Tuning an antibody Fv against a bacterial tautomerase

The target, 4-oxalocrotonate tautomerase from Symbiobacterium: MHRERSDRPMPFVTVDHFAGVDPQVRRLLQQRVAQVVVETLGAPPENVRVFTRAFSPEDAYRGDGDAAAALPMIRVELMSGRPLELKRRLMVALARTVAETLEVDVAQIRTVMYENEPYHFCFGETPR

The starting Fv: VH: EVQLVESGGGLMRPGGSLKLSCAASGFDLSKYSMSWVRQTPEKRLEWVAYIRRIGGIAYYADTEKGRFTISRDNAKNTLYLQLSSLKIEDTAMYYCVRPPNPKNPKYYWGQGTSVTVSS VL: DIKMTQSPSSMYASLGERVTFTCKASQDIYKQLSWFQQRPGKSPKTLIYRASKLIDGVPSRFSGSGSGQDYSLTISSLEYEDMGVYFCLQNFKQPGTFGGGTKLELK

In silico complex, binder last:
Amino acid sequence: MHRERSDRPMPFVTVDHFAGVDPQVRRLLQQRVAQVVVETLGAPPENVRVFTRAFSPEDAYRGDGDAAAALPMIRVELMSGRPLELKRRLMVALARTVAETLEVDVAQIRTVMYENEPYHFCFGETPR
Amino acid sequence: EVQLVESGGGLMRPGGSLKLSCAASGFDLSKYSMSWVRQTPEKRLEWVAYIRRIGGIAYYADTEKGRFTISRDNAKNTLYLQLSSLKIEDTAMYYCVRPPNPKNPKYYWGQGTSVTVSS
Amino acid sequence: DIKMTQSPSSMYASLGERVTFTCKASQDIYKQLSWFQQRPGKSPKTLIYRASKLIDGVPSRFSGSGSGQDYSLTISSLEYEDMGVYFCLQNFKQPGTFGGGTKLELK
Repeated sequence: MHRERSDRPMPFVTVDHFAGVDPQVRRLLQQRVAQVVVETLGAPPENVRVFTRAFSPEDAYRGDGDAAAALPMIRVELMSGRPLELKRRLMVALARTVAETLEVDVAQIRTVMYENEPYHFCFGETPR
Repeated sequence: EVQLVESGGGLMRPGGSLKLSCAASGFDLSKYSMSWVRQTPEKRLEWVAYIRRIGGIAYYADTEKGRFTISRDNAKNTLYLQLSSLKIEDTAMYYCVRPPNPKNPKYYWGQGTSVTVSS
Repeated sequence: DIKMTQSPSSMYASLGERVTFTCKASQDIYKQLSWFQQRPGKSPKTLIYRASKLIDGVPSRFSGSGSGQDYSLTISSLEYEDMGVYFCLQNFKQPGTFGGGTKLELK
């Protein structure tokens, strides 16, 4: 099955953060994260999806007991094949944007990238 | 060094309007979230308004919602508080405050500007 | 808004005495609490952040503790310069809210 480049899925970005973030700030975060992805990757805006998930402070933990430093976490789902330097720029830009918007220390942010082959995607009922 | 200098306070009648200014020096105002806090004659501290560094999102205490506007002019390195429909209860010393950020846990306070509302 | 209840409203104490002020939040604030000292005629100054951490330059006779809804500030041995009003502030949710203050006076 062959698909056109302009309708490719991805990227998806999920930001896990502590509860207490105002709805207006959460919307701003989603918009700024989407903008970073579009600008960095040249992705069509309609292909970019951003999710935010809130955790109560008692629902996150860092192994040394500093639970307050367990978040934010950024998870990026990306189709494989992009250059390493581009992926590194994206992860750094996302971390900075999340830190600025949520007013947290960028040093506590962890970003993980997950790459998938095109054939691991399905658009509705249409496998890619 | 961080300095915050408030001005524009005065004596007003109820229903009046006043614009407070806060000249910042020693730091770039555009890089920081900023706040206004007032102290009543009874010495109670009341948060009034907050403006985020990113996005210009502003928050107001419930009692001041719709009457006060926080804003800033980054080119002038100046924070503002527009007070409208003033009430006797708005009588206070108004402080410009730079709240903490992840790298600096300290609040920086100006010396305040006095607003008195009386009939 | 999160209500902060501070007690006592005022207190007399002697030099060298151990004094403790309390602050109660209307909900869990997860140690996102600061303590301030305001000396007569001065602007407030931060003493403690995140419930228990001292700001650099604050004397070690000051300490903070607490979690959940209940917090306290202790001065282990009162000195003359400690006279003034003490405030707590929650910064867990915007808008941040202050306690009503505790006035500390020398006996």

The site is a patch of helices and loops rich in acidic residues. VH S33, Y50 and R52 converge on the target's E103, while VH R53 pairs with its E100 and VH I57 lies against its Q24, V25 and L28. VL Y30 rests on the target's P57.

Numbering runs sequentially along each chain, and residues without a VH or VL label belong to the target. Each variant is built on and compared with the best design so far, called the template. All structures and binding changes here come from computation, with nothing measured at the bench.

Variant 1. VH I54P with VL Y30R is a predicted step back from the template. In the template, VH I54 in CDR-H2 leans on R32 and E100, and VL Y30 in CDR-L1 covers P57. The variant cannot be placed reliably on the target. Proline may distort its loop and arginine may suit P57 poorly, but their effects can't be separated.

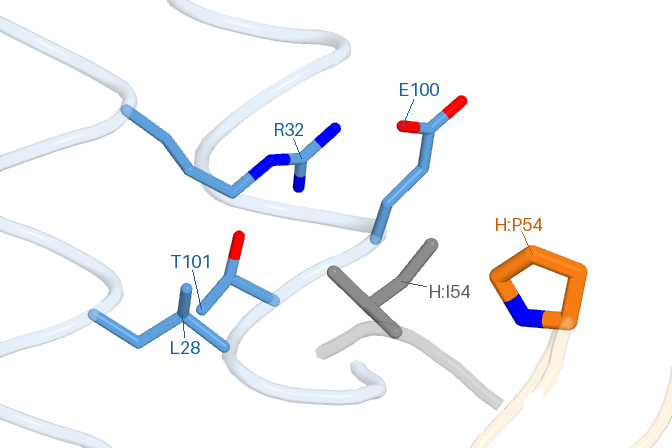
VH I54P overlaid on the template's pose near target L28, R32, E100 and T101, with the old side chain gray, the new one orange and the target blue. These views use one predicted model apiece and draw its polar contacts as dashes; the discussion ignores those that don't recur across predictions.

Variant 2. Introduced alone, VL Y30K loosens predicted binding. The aromatic ring on P57 gives way to a flexible, charged chain, and again no dependable pose emerges. This spot seems to prefer a nonpolar partner, even with acidic E58 next door.

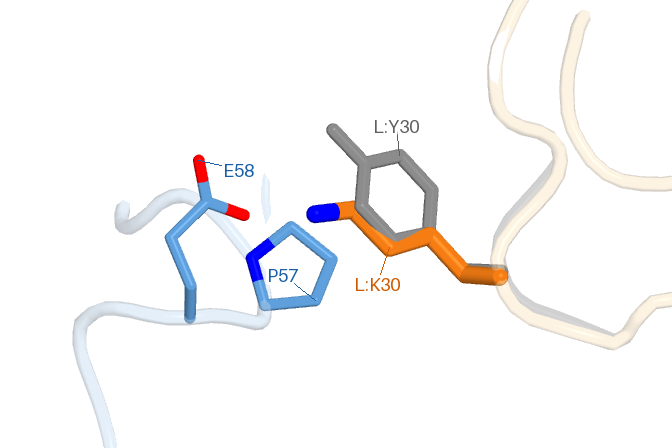
VL Y30K overlaid on the template's pose beside target P57 and E58.

Variant 3. According to the prediction, VL D28N with VL Y30M binds better than the template. VL M30 keeps the tyrosine's contact with P57 and also reaches F18, A67 and A68, a nonpolar cluster that plausibly suits a pliable, greasy side chain. VL N28 settles against P57, where the aspartate had no lasting contact, while VH P102 slips off E103. Both swaps enter the template, and the credit stays with the pair.

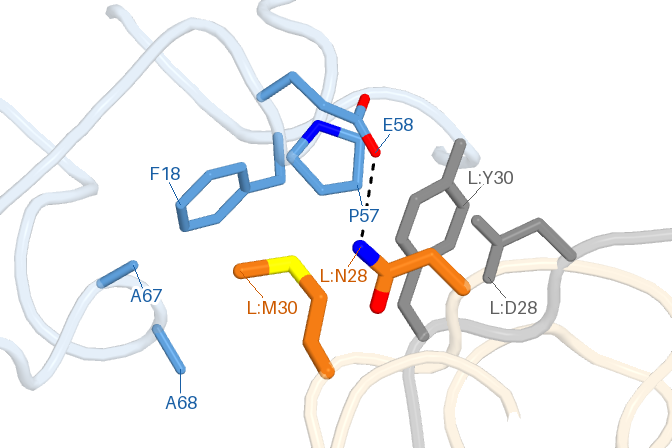
VL Y30M and D28N with target F18, P57, E58, A67 and A68.

Variant 4. With VH R53K and VL M30Y, the Fv is expected to bind less readily. VH K53 still touches E100 but lacks the arginine's salt bridge. VL Y30 keeps P57 and hydrogen-bonds to E58, yet gives up F18, A67 and A68. Those losses apparently outweigh both that bond and a new one from VH Y59 to D22.

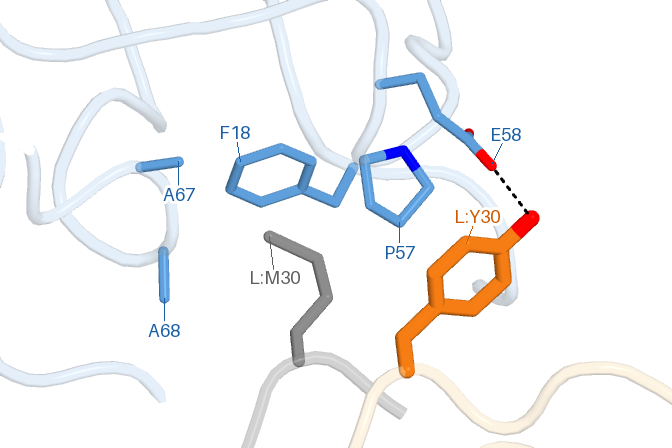
VL M30Y among target F18, P57, E58, A67 and A68.

Variant 5. Relative to the template, VH R52Q greatly weakens the modelled association. The arginine in CDR-H2 lies against V25, hydrogen-bonds to the T101 backbone and forms a salt bridge with E103. With the shorter, neutral glutamine, no trustworthy pose remains. This lone swap marks VH R52 as an anchor, probably through both reach and charge.

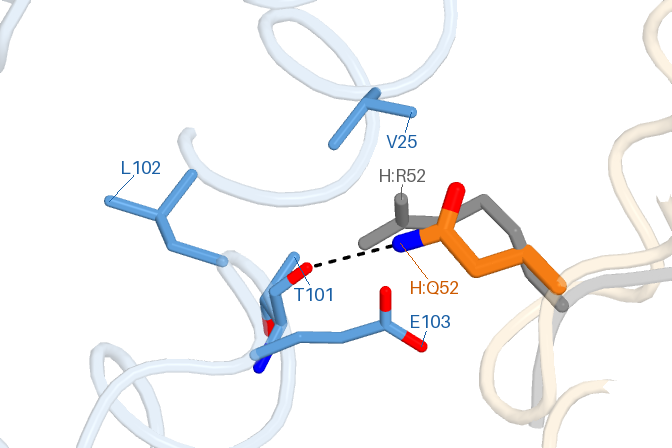
VH R52Q with target V25, T101, L102 and E103.

Variant 6. VH I54L with VL N28D is a large predicted regression. The template's contacts from VH I54 to R32 and E100, and from VL N28 to P57, have no counterpart to inspect because the variant's placement is uncertain. Leucine branches differently from isoleucine, and aspartate restores a negative charge near E58. Either could be responsible.

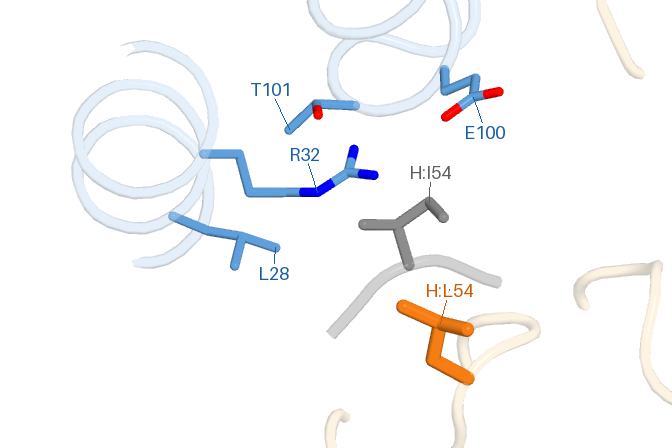
VH I54L overlaid on the template's pose near target L28, R32, E100 and T101.

Variant 7. Built into the template, VL F92P roughly preserves predicted binding. The phenylalanine in CDR-L3 only grazes A19 and P57, and proline makes no persistent contact. VL M30 also lets go of A67. The ring seems to contribute little, and the template stays as it is.

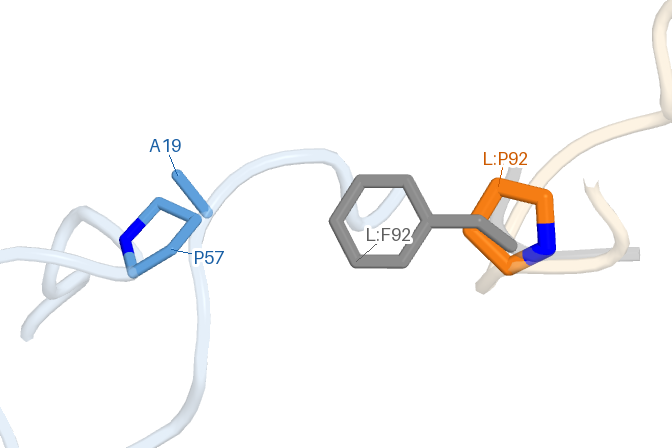
VL F92P near target A19 and P57.

Variant 8. The variant carrying VL Q32E and VL I55L is predicted to bind far worse. In the template, VL Q32 just brushes A68 and VL I55 in CDR-L2 holds no regular contact, so the contacts don't explain why the pose becomes unreliable. An added negative charge facing an acidic target is one untested possibility.

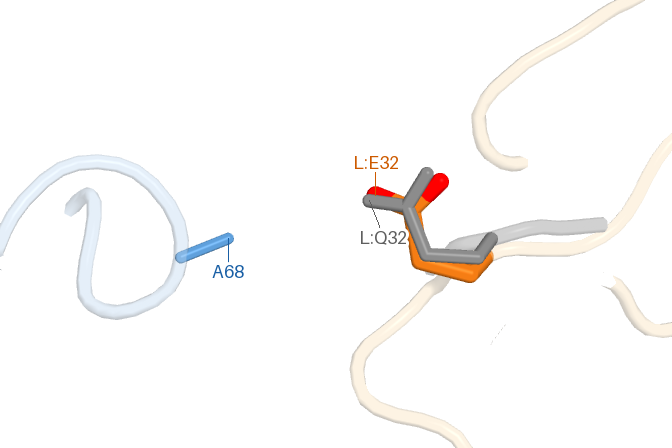
VL Q32E overlaid on the template's pose next to target A68.

Variant 9. Given VH S33L and VH Y50W, the Fv binds much less readily in the model. Both original side chains offer a hydroxyl hydrogen bond to E103. Their replacements are bulkier and lack hydroxyls, and no convincing pose is found. The glutamate likely needs compact, well-aimed donors around it, though neither swap is tested alone.

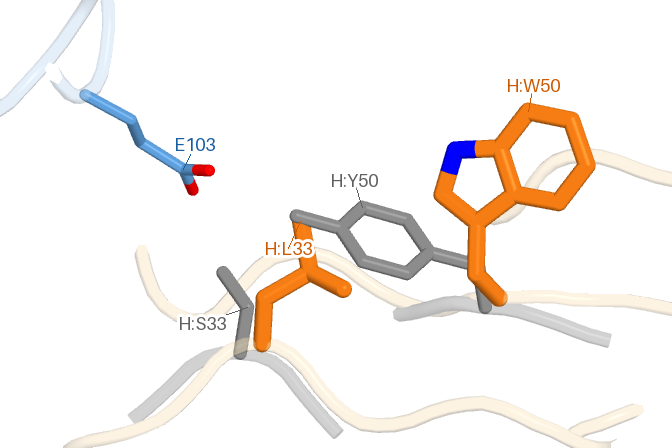
VH S33L and Y50W around target E103.

Variant 10. Compared with the template, VL F92Q with VL K93Q strengthens the computed association. Position 92 stays at the margin, skimming F18 and A19 instead of A19 and P57. VL Q93 sits against G20, which the lysine hardly reached, and a neutral amide may suit the exposed backbone of this loop. Elsewhere, VH Y59 gains contact with V25 and VL R50 forms a salt bridge with D66. Both swaps carry forward.

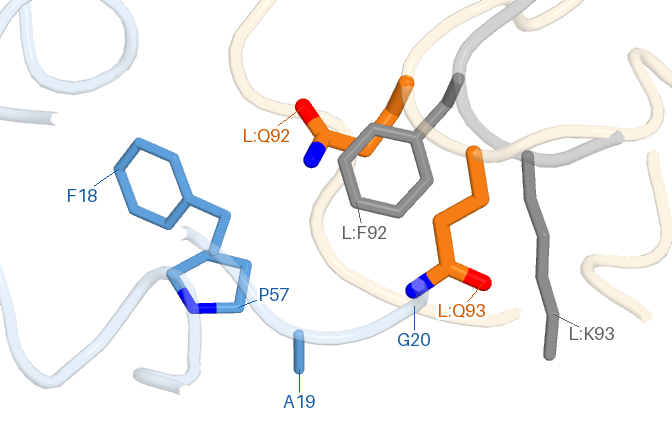
VL K93Q and F92Q with target F18, A19, G20 and P57.

Variant 11. VH Y59R is a predicted improvement on the template. The tyrosine at the end of CDR-H2 lies against D22 and V25. Arginine gives up V25 but stays on D22 and adds a salt bridge to it. Matching that charge appears to be worth more than the ring, even though the bridge from VL R50 to D66 drops out. The swap is kept.

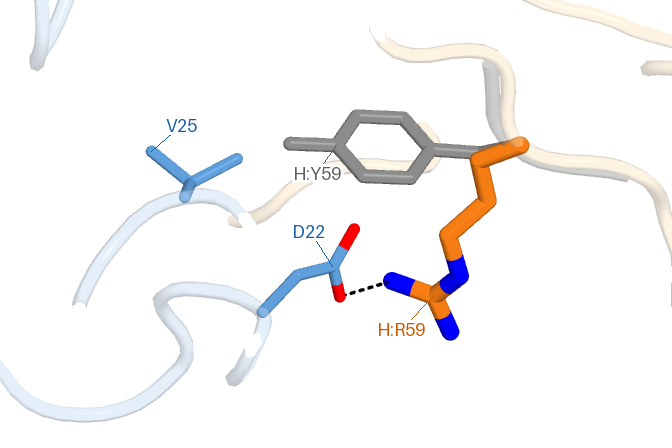
VH Y59R beside target D22 and V25.

Variant 12. Together, VH Y50D and VH R52Y loosen predicted binding. VH D50 loses the hydrogen bond to E103 and brings a like charge to that region. VH Y52 keeps V25 but forfeits both the E103 salt bridge and the bond to the T101 backbone, and VL M30 loses A67. New contacts from VH R53 to the E100 backbone, VH I54 to L28 and VH P102 to E103 evidently fail to compensate.

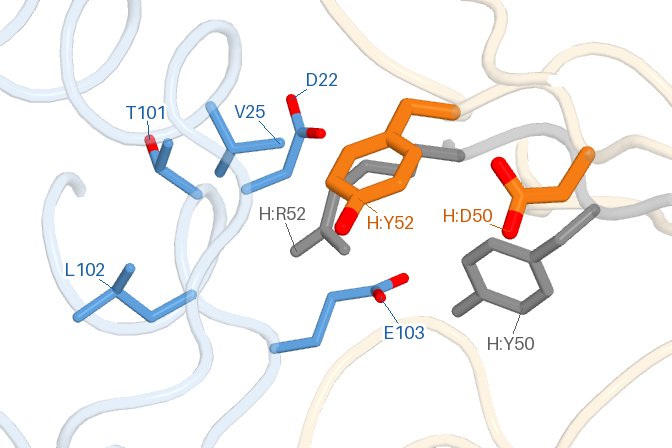
VH R52Y and Y50D with target D22, V25, T101, L102 and E103.

Variant 13. By the model's estimate, VH I54L with VL M30Y binds far worse than the template. The swaps replace the isoleucine on R32 and E100 and the methionine on F18, P57, A67 and A68, and no credible pose results. Both variants containing VH I54L fall sharply, which casts suspicion on it, but each carries a second swap.

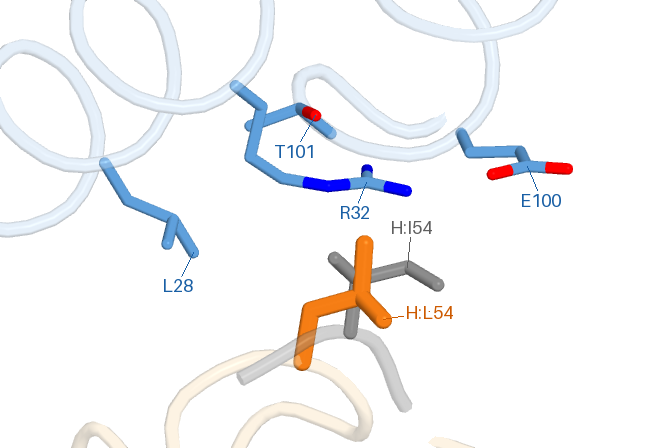
VH I54L overlaid on the template's pose by target L28, R32, E100 and T101.

Variant 14. With VH N101S, the Fv is expected to bind about as before. Neither asparagine nor serine at this CDR-H3 position engages the target consistently. Nearby VH K103 gains a salt bridge to D105, without a clear benefit, and the swap is left behind.

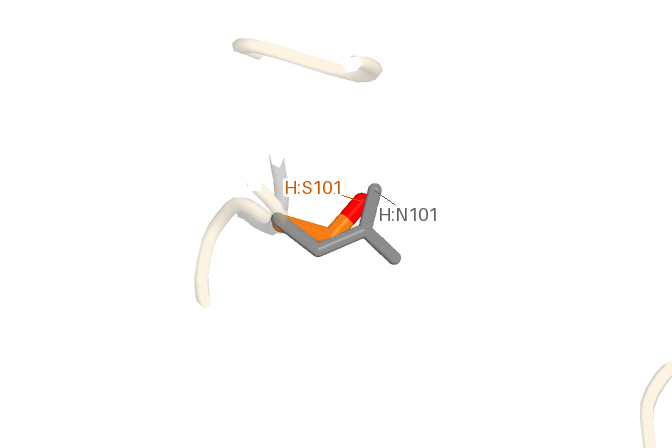
VH N101S, with no target residue close enough to draw.

Variant 15. Relative to the template, VH P100K strengthens the predicted association. Neither side chain holds a contact with the target, but VH P102 regains its place against E103. Removing a proline may let CDR-H3 settle differently, or the added positive charge may complement the acidic surface. The contacts don't decide the matter, and the swap is kept.

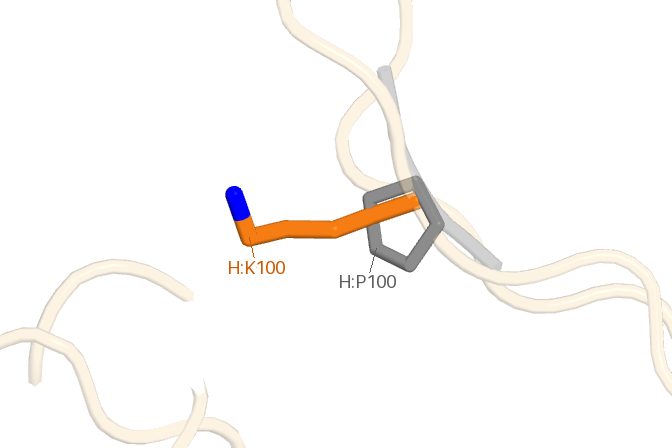
VH P100K, with no target residue within drawing range.

That variant is the best overall, carrying VH Y59R and P100K along with VL D28N, Y30M, F92Q and K93Q. It is predicted to bind far better than the starting Fv, with moderate confidence in the modelled interface.

The final Fv: VH: EVQLVESGGGLMRPGGSLKLSCAASGFDLSKYSMSWVRQTPEKRLEWVAYIRRIGGIARYADTEKGRFTISRDNAKNTLYLQLSSLKIEDTAMYYCVRPKNPKNPKYYWGQGTSVTVSS VL: DIKMTQSPSSMYASLGERVTFTCKASQNIMKQLSWFQQRPGKSPKTLIYRASKLIDGVPSRFSGSGSGQDYSLTISSLEYEDMGVYFCLQNQQQPGTFGGGTKLELK

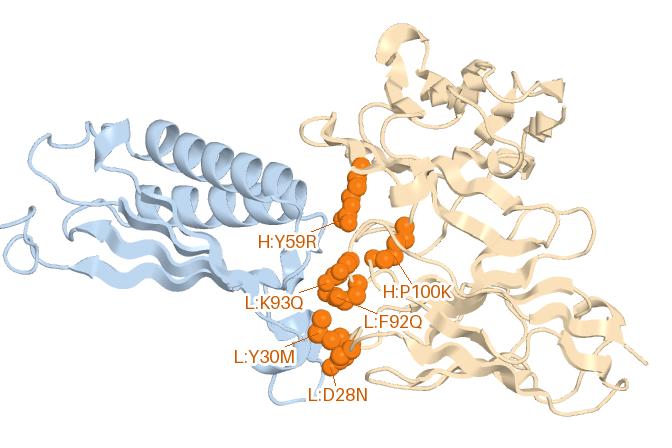
The whole final complex, with the target pale blue, the Fv pale orange and side chains that differ from the start as orange spheres.

So what does this target want? The predictions favor surrounding E103 with hydrogen-bond donors: the hydroxyls of VH S33 and Y50, joined in the final model by VL Q94. They also favor arginine at VH 52, which in that model lies against V25 and E103 and bonds to the T101 backbone, though its earlier salt bridge is absent. A second arginine at VH 59 pairs with D22, and VL R50 again meets D66.

The favored packing comes from isoleucines at VH 54 and 57 against the helices, VH P102 along E103 to D105, and methionine at VL 30 across F18, P57, A67 and A68. Neutral amides suit the edges, with VL N28 bonding to E58 and VL Q93 to the A19 backbone. Lysine at VH 100 seems to help indirectly.

The predictions argue most directly against giving up VH R52 or putting lysine at VL 30. On the weaker evidence of paired swaps, they also discourage crowding E103, replacing VH I54, and placing acidic side chains at VH 50, VL 28 or VL 32.